Designing a minibinder against a bacterial GNAT family N-acetyltransferase

A surface made of charged side chains, small polar residues and exposed loop backbone is hard to bind, because water already serves it well. Any polar group that a binder buries needs a new partner at the right distance and angle. The site considered here, on a bacterial GNAT family N-acetyltransferase, poses this problem. All the structures and binding effects described are computed predictions, and none is an experimental measurement.

The target sequence, which may be one domain of the protein, is: MSECPTLETDRLHLRPFVDDDVEAYFALYDTPEVRRSLHVADSFSRDDAWAHLALWRGQWALRGTGQWALERRDTGAFIGRAGSHLPERAGWPGLEIGWTLHPDHWGHGYATEAGRAAVDWCFANHDVDELVSVILPENTASQAVARRLGFVLSEERTLPHFPQQPHGIWRLTRPATSDDPSAFGQ

The starting minibinder, 65 residues long, is: MNLNALNLEEVEELLEWARTEGTVEAFGKKYATTKDPKITEPEFEGFIEDLEDIEEILEEQEARQ

Backbone model:
């Protein structure tokens, strides 16, 4: 079984979720601004939060990819989550990269910083040609992060899991290492 | 600040402020939390870049409607 790796960025520690994260994870999703951006039900419970932690640990163990708990290196504060998502949902467009930060930590570039680490890790460790991000049209802040990471809006699609409105399907193609023009004349 | 709550006019007003009157100190005073007022020049520049991306996104969305 695969284990969740630990990564470091300039300001963040990307680490496995642990059982003690459940309160901070719940507090993240008990925030109206976060729920509205992701269409999370008002009934989201602490039990739902714990189920998410188990899902992320399980996805790492079973599929070798998943979400990281985000922690500030300077304070040790839990600030949110970022990483990959590969659900068993009909019509799902690919290996998804996503992020969610507590509103107290918005406006500092943490989502872009974590998202870049996640993208780089996924391309280095998985044999995929592209990554996706599935983002509500009204979530313009996350769309801005996706653009900064190099994602391009490919289409808007009504997904079976989210039947009431379309989502933007943002795609990032694996970067080329080089295109060698010396092959000209062959 | 909740960037998802901004409409196009509000984004353009913030961009005009940020490009003319805004400083890292003014941004920190106006938008940083009271617990950690240390905003760096790269963070302020990143805020401007976020607004520019959101402006383009909102313009593209209006063009599709």
């Amino acid at each position: 079984m695969s284990e969740c790796p630990t990564l470091e960025t300039d300001r963040l520690h990307l680490r496995p979720f642990v059982d003690d994260d459940v309160e901070a994870y719940f507090a993240l999703y008990d925030t109206p601004e976060v729920r509205r951006s992701l269409h999370v039900a008002d009934s989201f419970s602490r039990d739902d939060a714990w189920a998410h932690l188990a899902l992320w640990r399980g996805q790492w163990a079973l599929r070798g990819t998943g979400q990281w708990a985000l922690e500030r290196r300077d304070t040790g504060a839990f600030i949110g989550r970022a990483g990959s998502h590969l659900p068993e949902r009909a019509g799902w467009p690919g290996l998804e990269i996503g992020w969610t930060l507590h509103p107290d930590h918005w406006g500092h570039g943490y989502a872009t910083e974590a998202g870049r680490a996640a993208v780089d890790w996924c391309f280095a460790n998985h044999d995929v040609d592209e990554l996706v991000s599935v983002i509500l049209p009204e979530n313009t802040a996350s769309q801005a992060v996706a653009r900064r990471l190099g994602f391009v809006l490919s289409e808007e699609r009504t997904l079976p899991h989210f039947p009431q409105q379309p989502h933007g399907i943002w795609r990032l193609t694996r970067p080329a290492t080089s295109d060698d023009p010396s092959a000209f004349g062959q | 600040m909740n960037l998802n709550a901004l409409n196009l006019e509000e984004v353009e007003e913030l961009l005009e402020w940020a490009r003319t009157e805004g400083t890292v100190e003014a941004f920190g005073k106006k938008y940083a939390t009271t617990k950690d007022p240390k905003i760096t020049e790269p963070e302020f520049e990143g805020f401007i870049e976020d607004l520019e991306d959101i402006e383009e996104i909102l313009e593209e969305q209006e063009a599709r409607q």

At the start, the binder's third helix supplies much of the interface. Its Glu49, Asp50, Asp53 and Glu56 form salt bridges with the target's Arg147 or Arg148, while its Ile54, Ile57 and Leu58 rest against the target helix carrying Thr140, Gln143 and Ala144. The binder's N-terminal loop adds packing and hydrogen bonds nearby. Each mutant is made from the running best, initially this design, and compared with it.

The first edit, R64H, lies near the end of the third helix, where binder Arg64 forms a salt bridge with target Glu156. Predicted affinity falls sharply, and the starting design stays. The mutant has no reliable bound pose, so its contacts cannot be read. Histidine is shorter than arginine and mostly uncharged at neutral pH, so it probably cannot maintain the salt bridge.

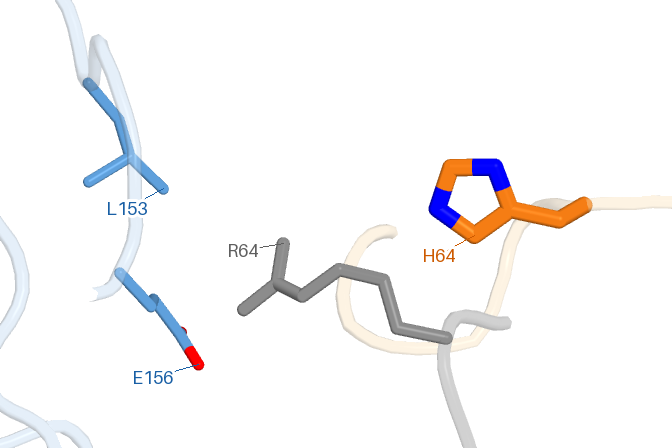
R64H is overlaid on the earlier design's pose near target Leu153 and Glu156, with the old side chain in gray, the new one in orange and target residues in blue. In every panel, a dashed line is a polar contact in that particular model; the description keeps to bonds found in a majority of the models.

F27W enlarges an aromatic residue in the binder's second helix, where Phe27 has no consistent contact with the target. Predicted affinity rises greatly, and this mutant becomes the running best. Trp27 lies against target His108, and the binder shifts its position. Binder Leu3 now meets target Trp106 and Ala141, and the backbone of binder Tyr31 hydrogen-bonds to His108. In exchange, binder Asn2 leaves Trp106, and binder Asp36 and Glu43 lose their respective salt bridges to target Arg72 and Arg11. The larger indole ring plausibly reaches a histidine that phenylalanine could not, although the benefit may come from the whole rearrangement.

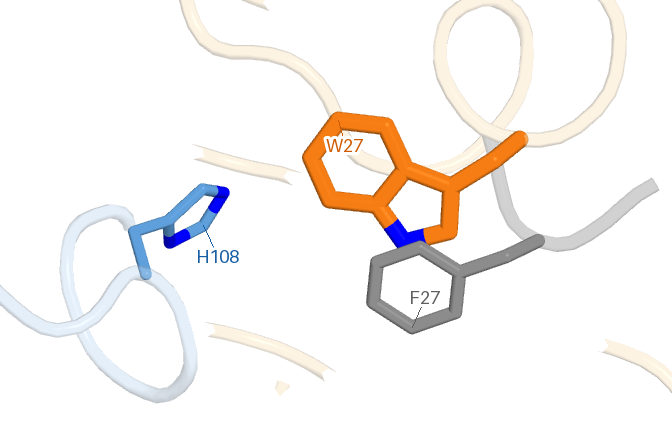
F27W is shown with target His108.

D50T alters the third helix, where binder Asp50 now sits against target Gly107 and hydrogen-bonds to the backbone of His108 and Gly109. The result is a steep fall in predicted affinity, and the edit is dropped. No dependable complex emerges. A carboxylate is well suited to accepting hydrogen bonds from a loop's backbone amides, and the neutral, branched threonine probably cannot reproduce that arrangement.

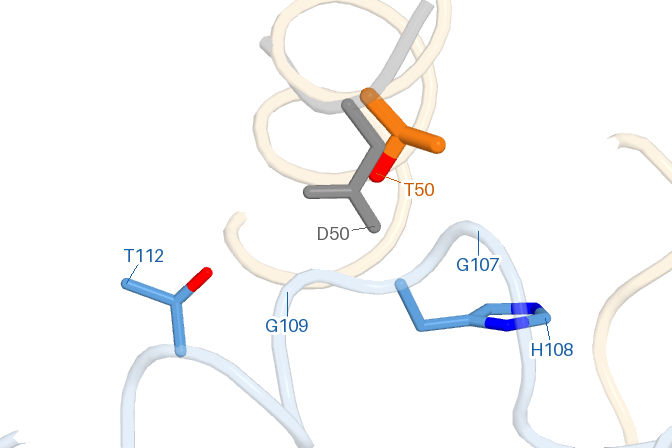
D50T is overlaid on the earlier pose beside target Gly107, His108, Gly109 and Thr112.

At the binder's N-terminus, M1I replaces a methionine that only grazes target Pro103 and Trp106. Predicted affinity falls far below that of the running best, so Met1 stays. The mutant's placement is uncertain, and such faint original contacts do not explain so large a loss.

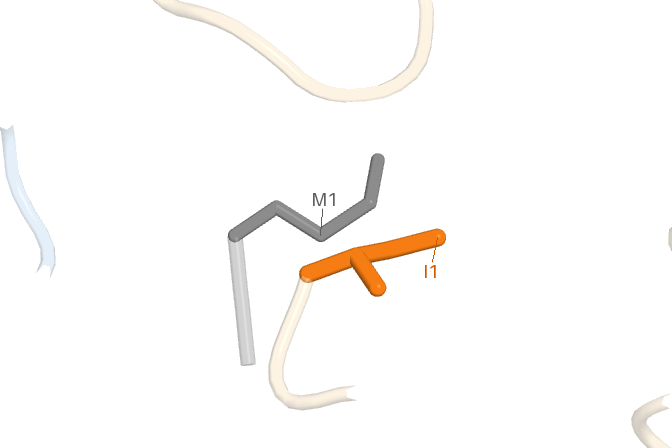
M1I is shown with no target residue close enough to draw.

In the same binder loop, Asn4 hydrogen-bonds to target Ser37, Asn139 and Thr140, and to the backbone of Thr140 and Ala141. The edit N4F puts an aromatic ring there. Predicted affinity falls heavily, and asparagine is retained. The mutant cannot be placed with confidence. Phenylalanine's side chain can make none of those hydrogen bonds, and it would probably crowd this polar niche while leaving the target's groups without partners.

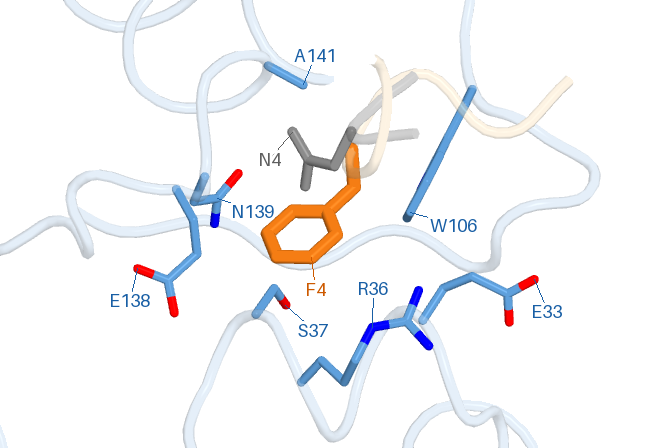
N4F is shown among target residues including Ser37, Trp106, Asn139 and Ala141.

E43T shortens a residue early in the third helix, where binder Glu43 lies against target His108 and Tyr110 and hydrogen-bonds to the tyrosine. There is a large fall in predicted affinity, leaving the running best unchanged. No trustworthy pose is available, but threonine is likely too short to reach the same partners.

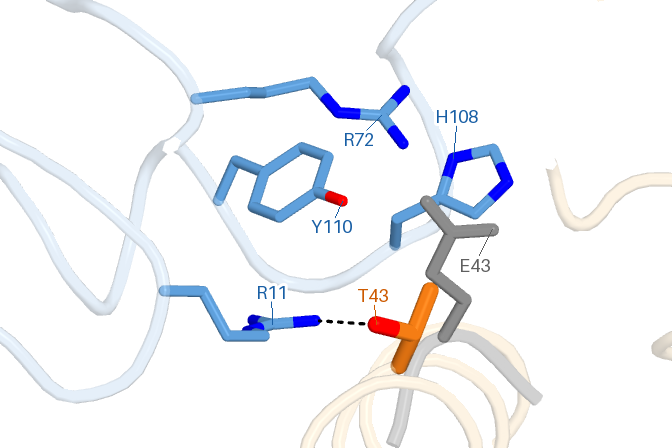
E43T is shown with target Arg11, Arg72, His108 and Tyr110.

Next door, binder Pro42 rests against target Arg11, and P42E gives it a flexible acidic side chain. Predicted affinity rises, and the edit joins F27W in the running best. Glu42 keeps the packing and adds a salt bridge to Arg11, though it also comes near the like charge of target Asp10. Elsewhere, binder Asp53 stops packing against target Arg148 but remains paired with its charge. The new attraction seems to outweigh these costs, and removing proline may also change how the helix begins.

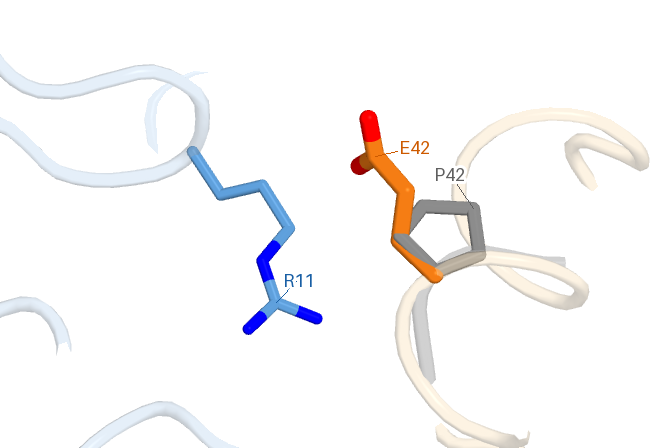
P42E is shown with target Arg11.

D53Q removes the charge from binder Asp53, a third-helix residue that touches target Ala144 and forms that salt bridge with Arg148. Predicted affinity falls a long way, and the edit is set aside. The bound arrangement is unresolved. Glutamine can still hydrogen-bond, but it is longer and neutral, which suggests that charge, fit or both matter beside this arginine.

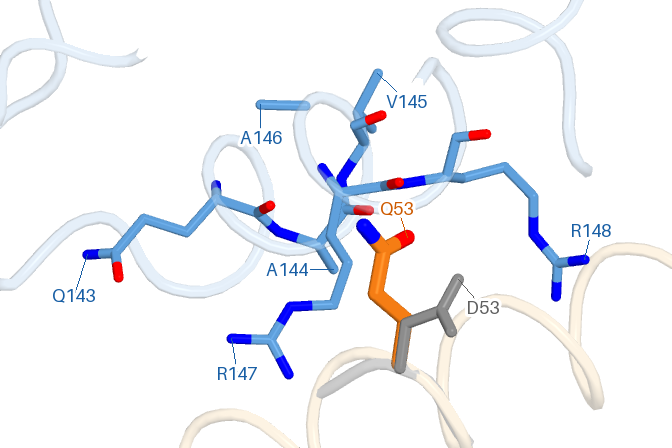
D53Q is overlaid on the earlier pose beside target residues including Ala144, Arg147 and Arg148.

Farther along the helix, Q61T changes binder Gln61, which only brushes target Pro137, Thr140 and Gln143. Predicted affinity falls sharply, and the running best stands. No convincing pose is found. Threonine has less reach and is less favorable in a helix, either of which could contribute, but the light contacts alone do not account for the loss.

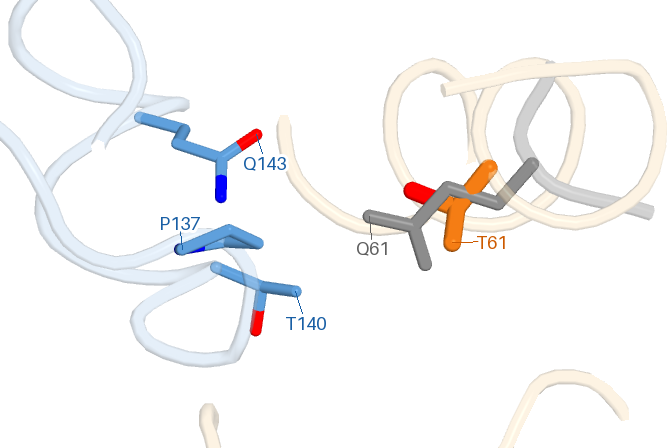
Q61T is overlaid on the earlier pose near target Pro137, Thr140 and Gln143.

Y31F removes the hydroxyl from binder Tyr31 in the second helix, whose backbone hydrogen-bonds to target His108. A large fall in predicted affinity follows, so tyrosine is kept. The mutant lacks a well-defined position on the target. Phenylalanine offers the same backbone, so the known contact does not explain the result; the hydroxyl might instead support the binder's own structure.

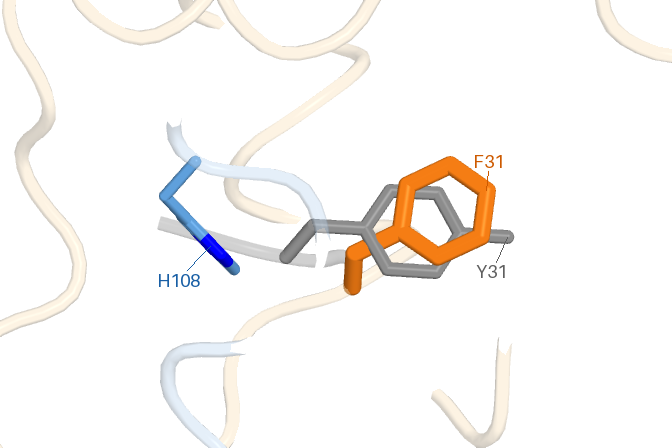
Y31F is overlaid on the earlier pose beside target His108.

E43G removes the side chain of binder Glu43, which now forms a salt bridge with target Arg72 in addition to its contacts with His108 and Tyr110. Predicted affinity falls steeply, and the edit is discarded. The complex is too uncertain to inspect. Glycine cannot replace those side-chain interactions, and its flexibility may also loosen the third helix.

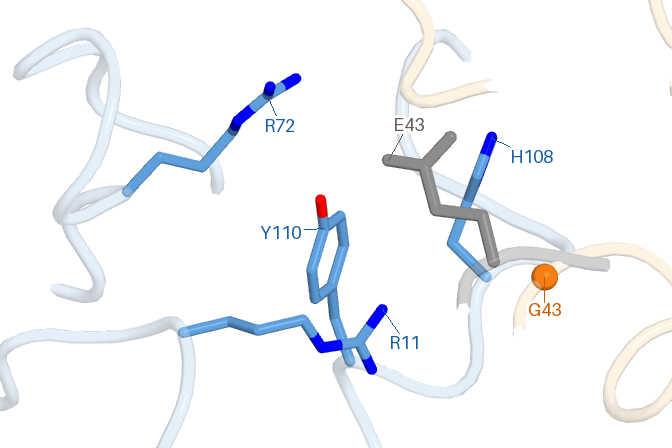
E43G is shown with target Arg11, Arg72, His108 and Tyr110.

Q61R places a long, positively charged side chain at binder position 61, where glutamine lightly touches target Pro137, Thr140 and Gln143. Predicted affinity rises, and the edit is carried forward with F27W and P42E. Arg61 hydrogen-bonds to the backbone of Pro137 and to Thr140 and Gln143. Binder Leu58 gains packing against Thr140, while binder Asn4 loses its hydrogen bond to that residue's side chain. Arginine forms no salt bridge here, so its reach and hydrogen-bond donors are the likely advantage, a reading that also fits the loss with the short threonine.

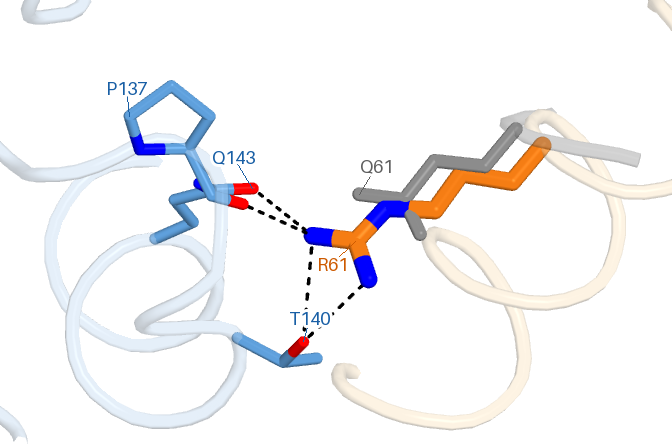
Q61R is shown with target Pro137, Thr140 and Gln143.

D50T now recurs on the updated running best, where binder Asp50 still contacts target Gly107 and the backbone of His108 and Gly109. Predicted affinity again falls by a wide margin, and aspartate stays. Once more there is no reliable pose. The edits gained in between apparently do not compensate for removing this carboxylate from the loop.

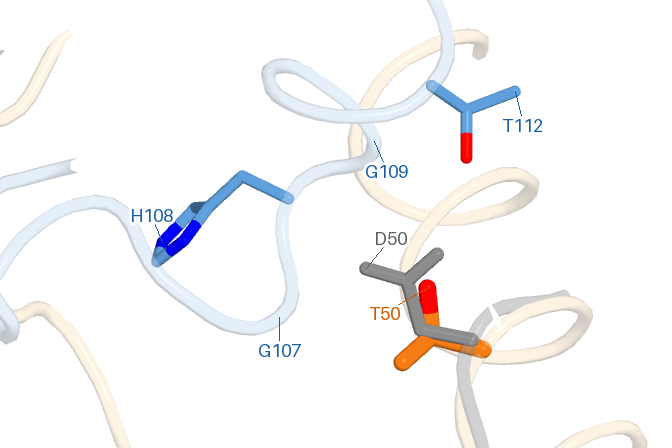
D50T is overlaid on the earlier pose near target Gly107, His108, Gly109 and Thr112.

E43G also recurs, with binder Glu43 still engaging target Arg72, His108 and Tyr110. The fall in predicted affinity is large, and glutamate is retained. This time a pose can be read, in which Gly43 merely skims target Arg11, Gly107 and His108. Binder Phe47 gains contact with Gly107, while binder Thr33 loses contact with His108. Together with the threonine result, this suggests that the position needs glutamate's reach and polar end, and that the new packing is a poor substitute.

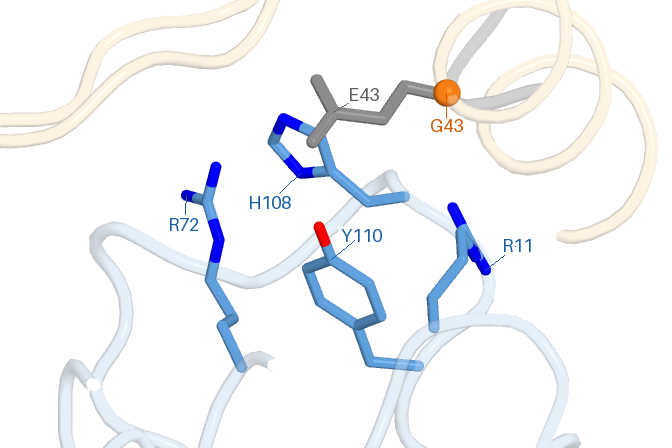
E43G is shown beside target Arg11, Arg72, His108 and Tyr110.

E55R reverses the charge of binder Glu55, a third-helix residue with no persistent target contact. Predicted affinity falls greatly, and the edit is not kept. No clear binding mode emerges, and direct contacts offer no explanation. The added positive charge might disturb the binder's own charge pairs or weaken its attraction to an arginine-rich site.

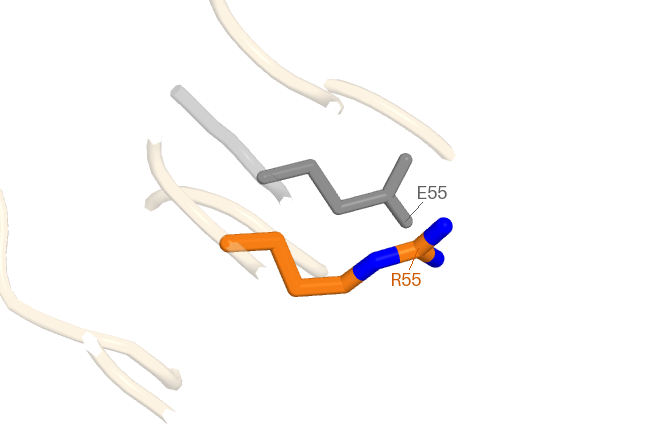
E55R is shown with no target residue near enough to draw.

D36N neutralizes binder Asp36, a loop residue that paired with target Arg72 at the start but has no stable target contact in the running best. Predicted affinity falls sharply, so aspartate remains. The mutant's pose is uncertain, and the contacts again leave the loss unexplained. An effect on loop shape or longer-range electrostatics is possible.

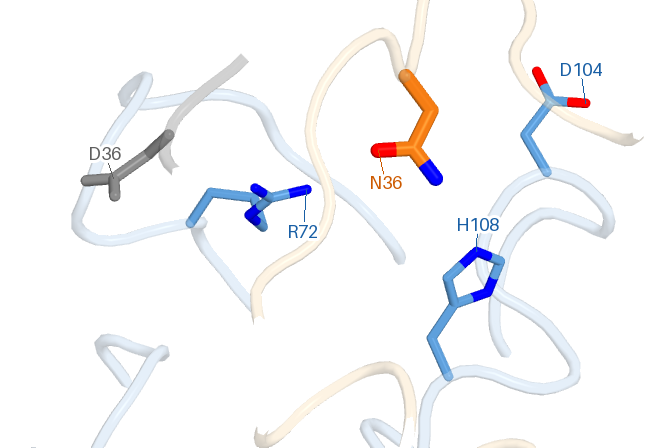
D36N is overlaid on the earlier pose near target Arg72, Asp104 and His108.

The overall best design carries F27W, P42E and Q61R. Its predicted affinity is far above that of the start, and its interface is modelled with confidence.

Its sequence is: MNLNALNLEEVEELLEWARTEGTVEAWGKKYATTKDPKITEEEFEGFIEDLEDIEEILEEREARQ

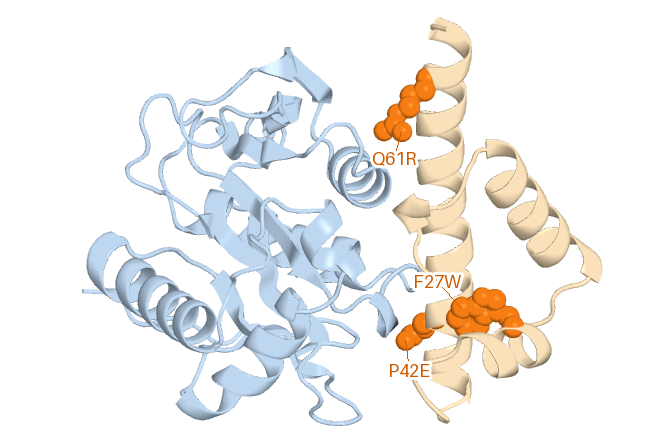
The whole final complex is shown with the target in pale blue, the binder in pale orange and the side chains changed by F27W, P42E and Q61R as orange spheres.

The predictions favor a binder that meets the target's exposed loops with well-matched polar groups. Binder Asn4 supplies an amide to target Ser37, Asn139 and the adjoining backbone, and binder Asp50 supplies a carboxylate to the backbone of target His108 and Gly109. Reach appears useful elsewhere: a large aromatic ring at binder position 27 meets target His108, and a long hydrogen-bond donor at position 61 meets target Pro137, Thr140 and Gln143.

The favored design also sets acids against the target's arginines, with binder Glu42 by Arg11, Glu43 by Arg72 and Asp53 by Arg148, although Glu42 retains only packing with its arginine in the final model. Binder Glu56 and Glu60 pair with target Arg147, and binder Leu3, Ile54, Ile57 and Leu58 provide nonpolar packing, but no edit tests these positions.

The predictions argue against a bulky nonpolar ring at binder position 4, against removing the acids at 43, 50 and 53, and against shorter side chains at 61 and 64. They also caution against assuming that a side chain with little target contact is free to change, since the edits at binder Met1, Tyr31, Asp36 and Glu55 all bring large falls in predicted affinity.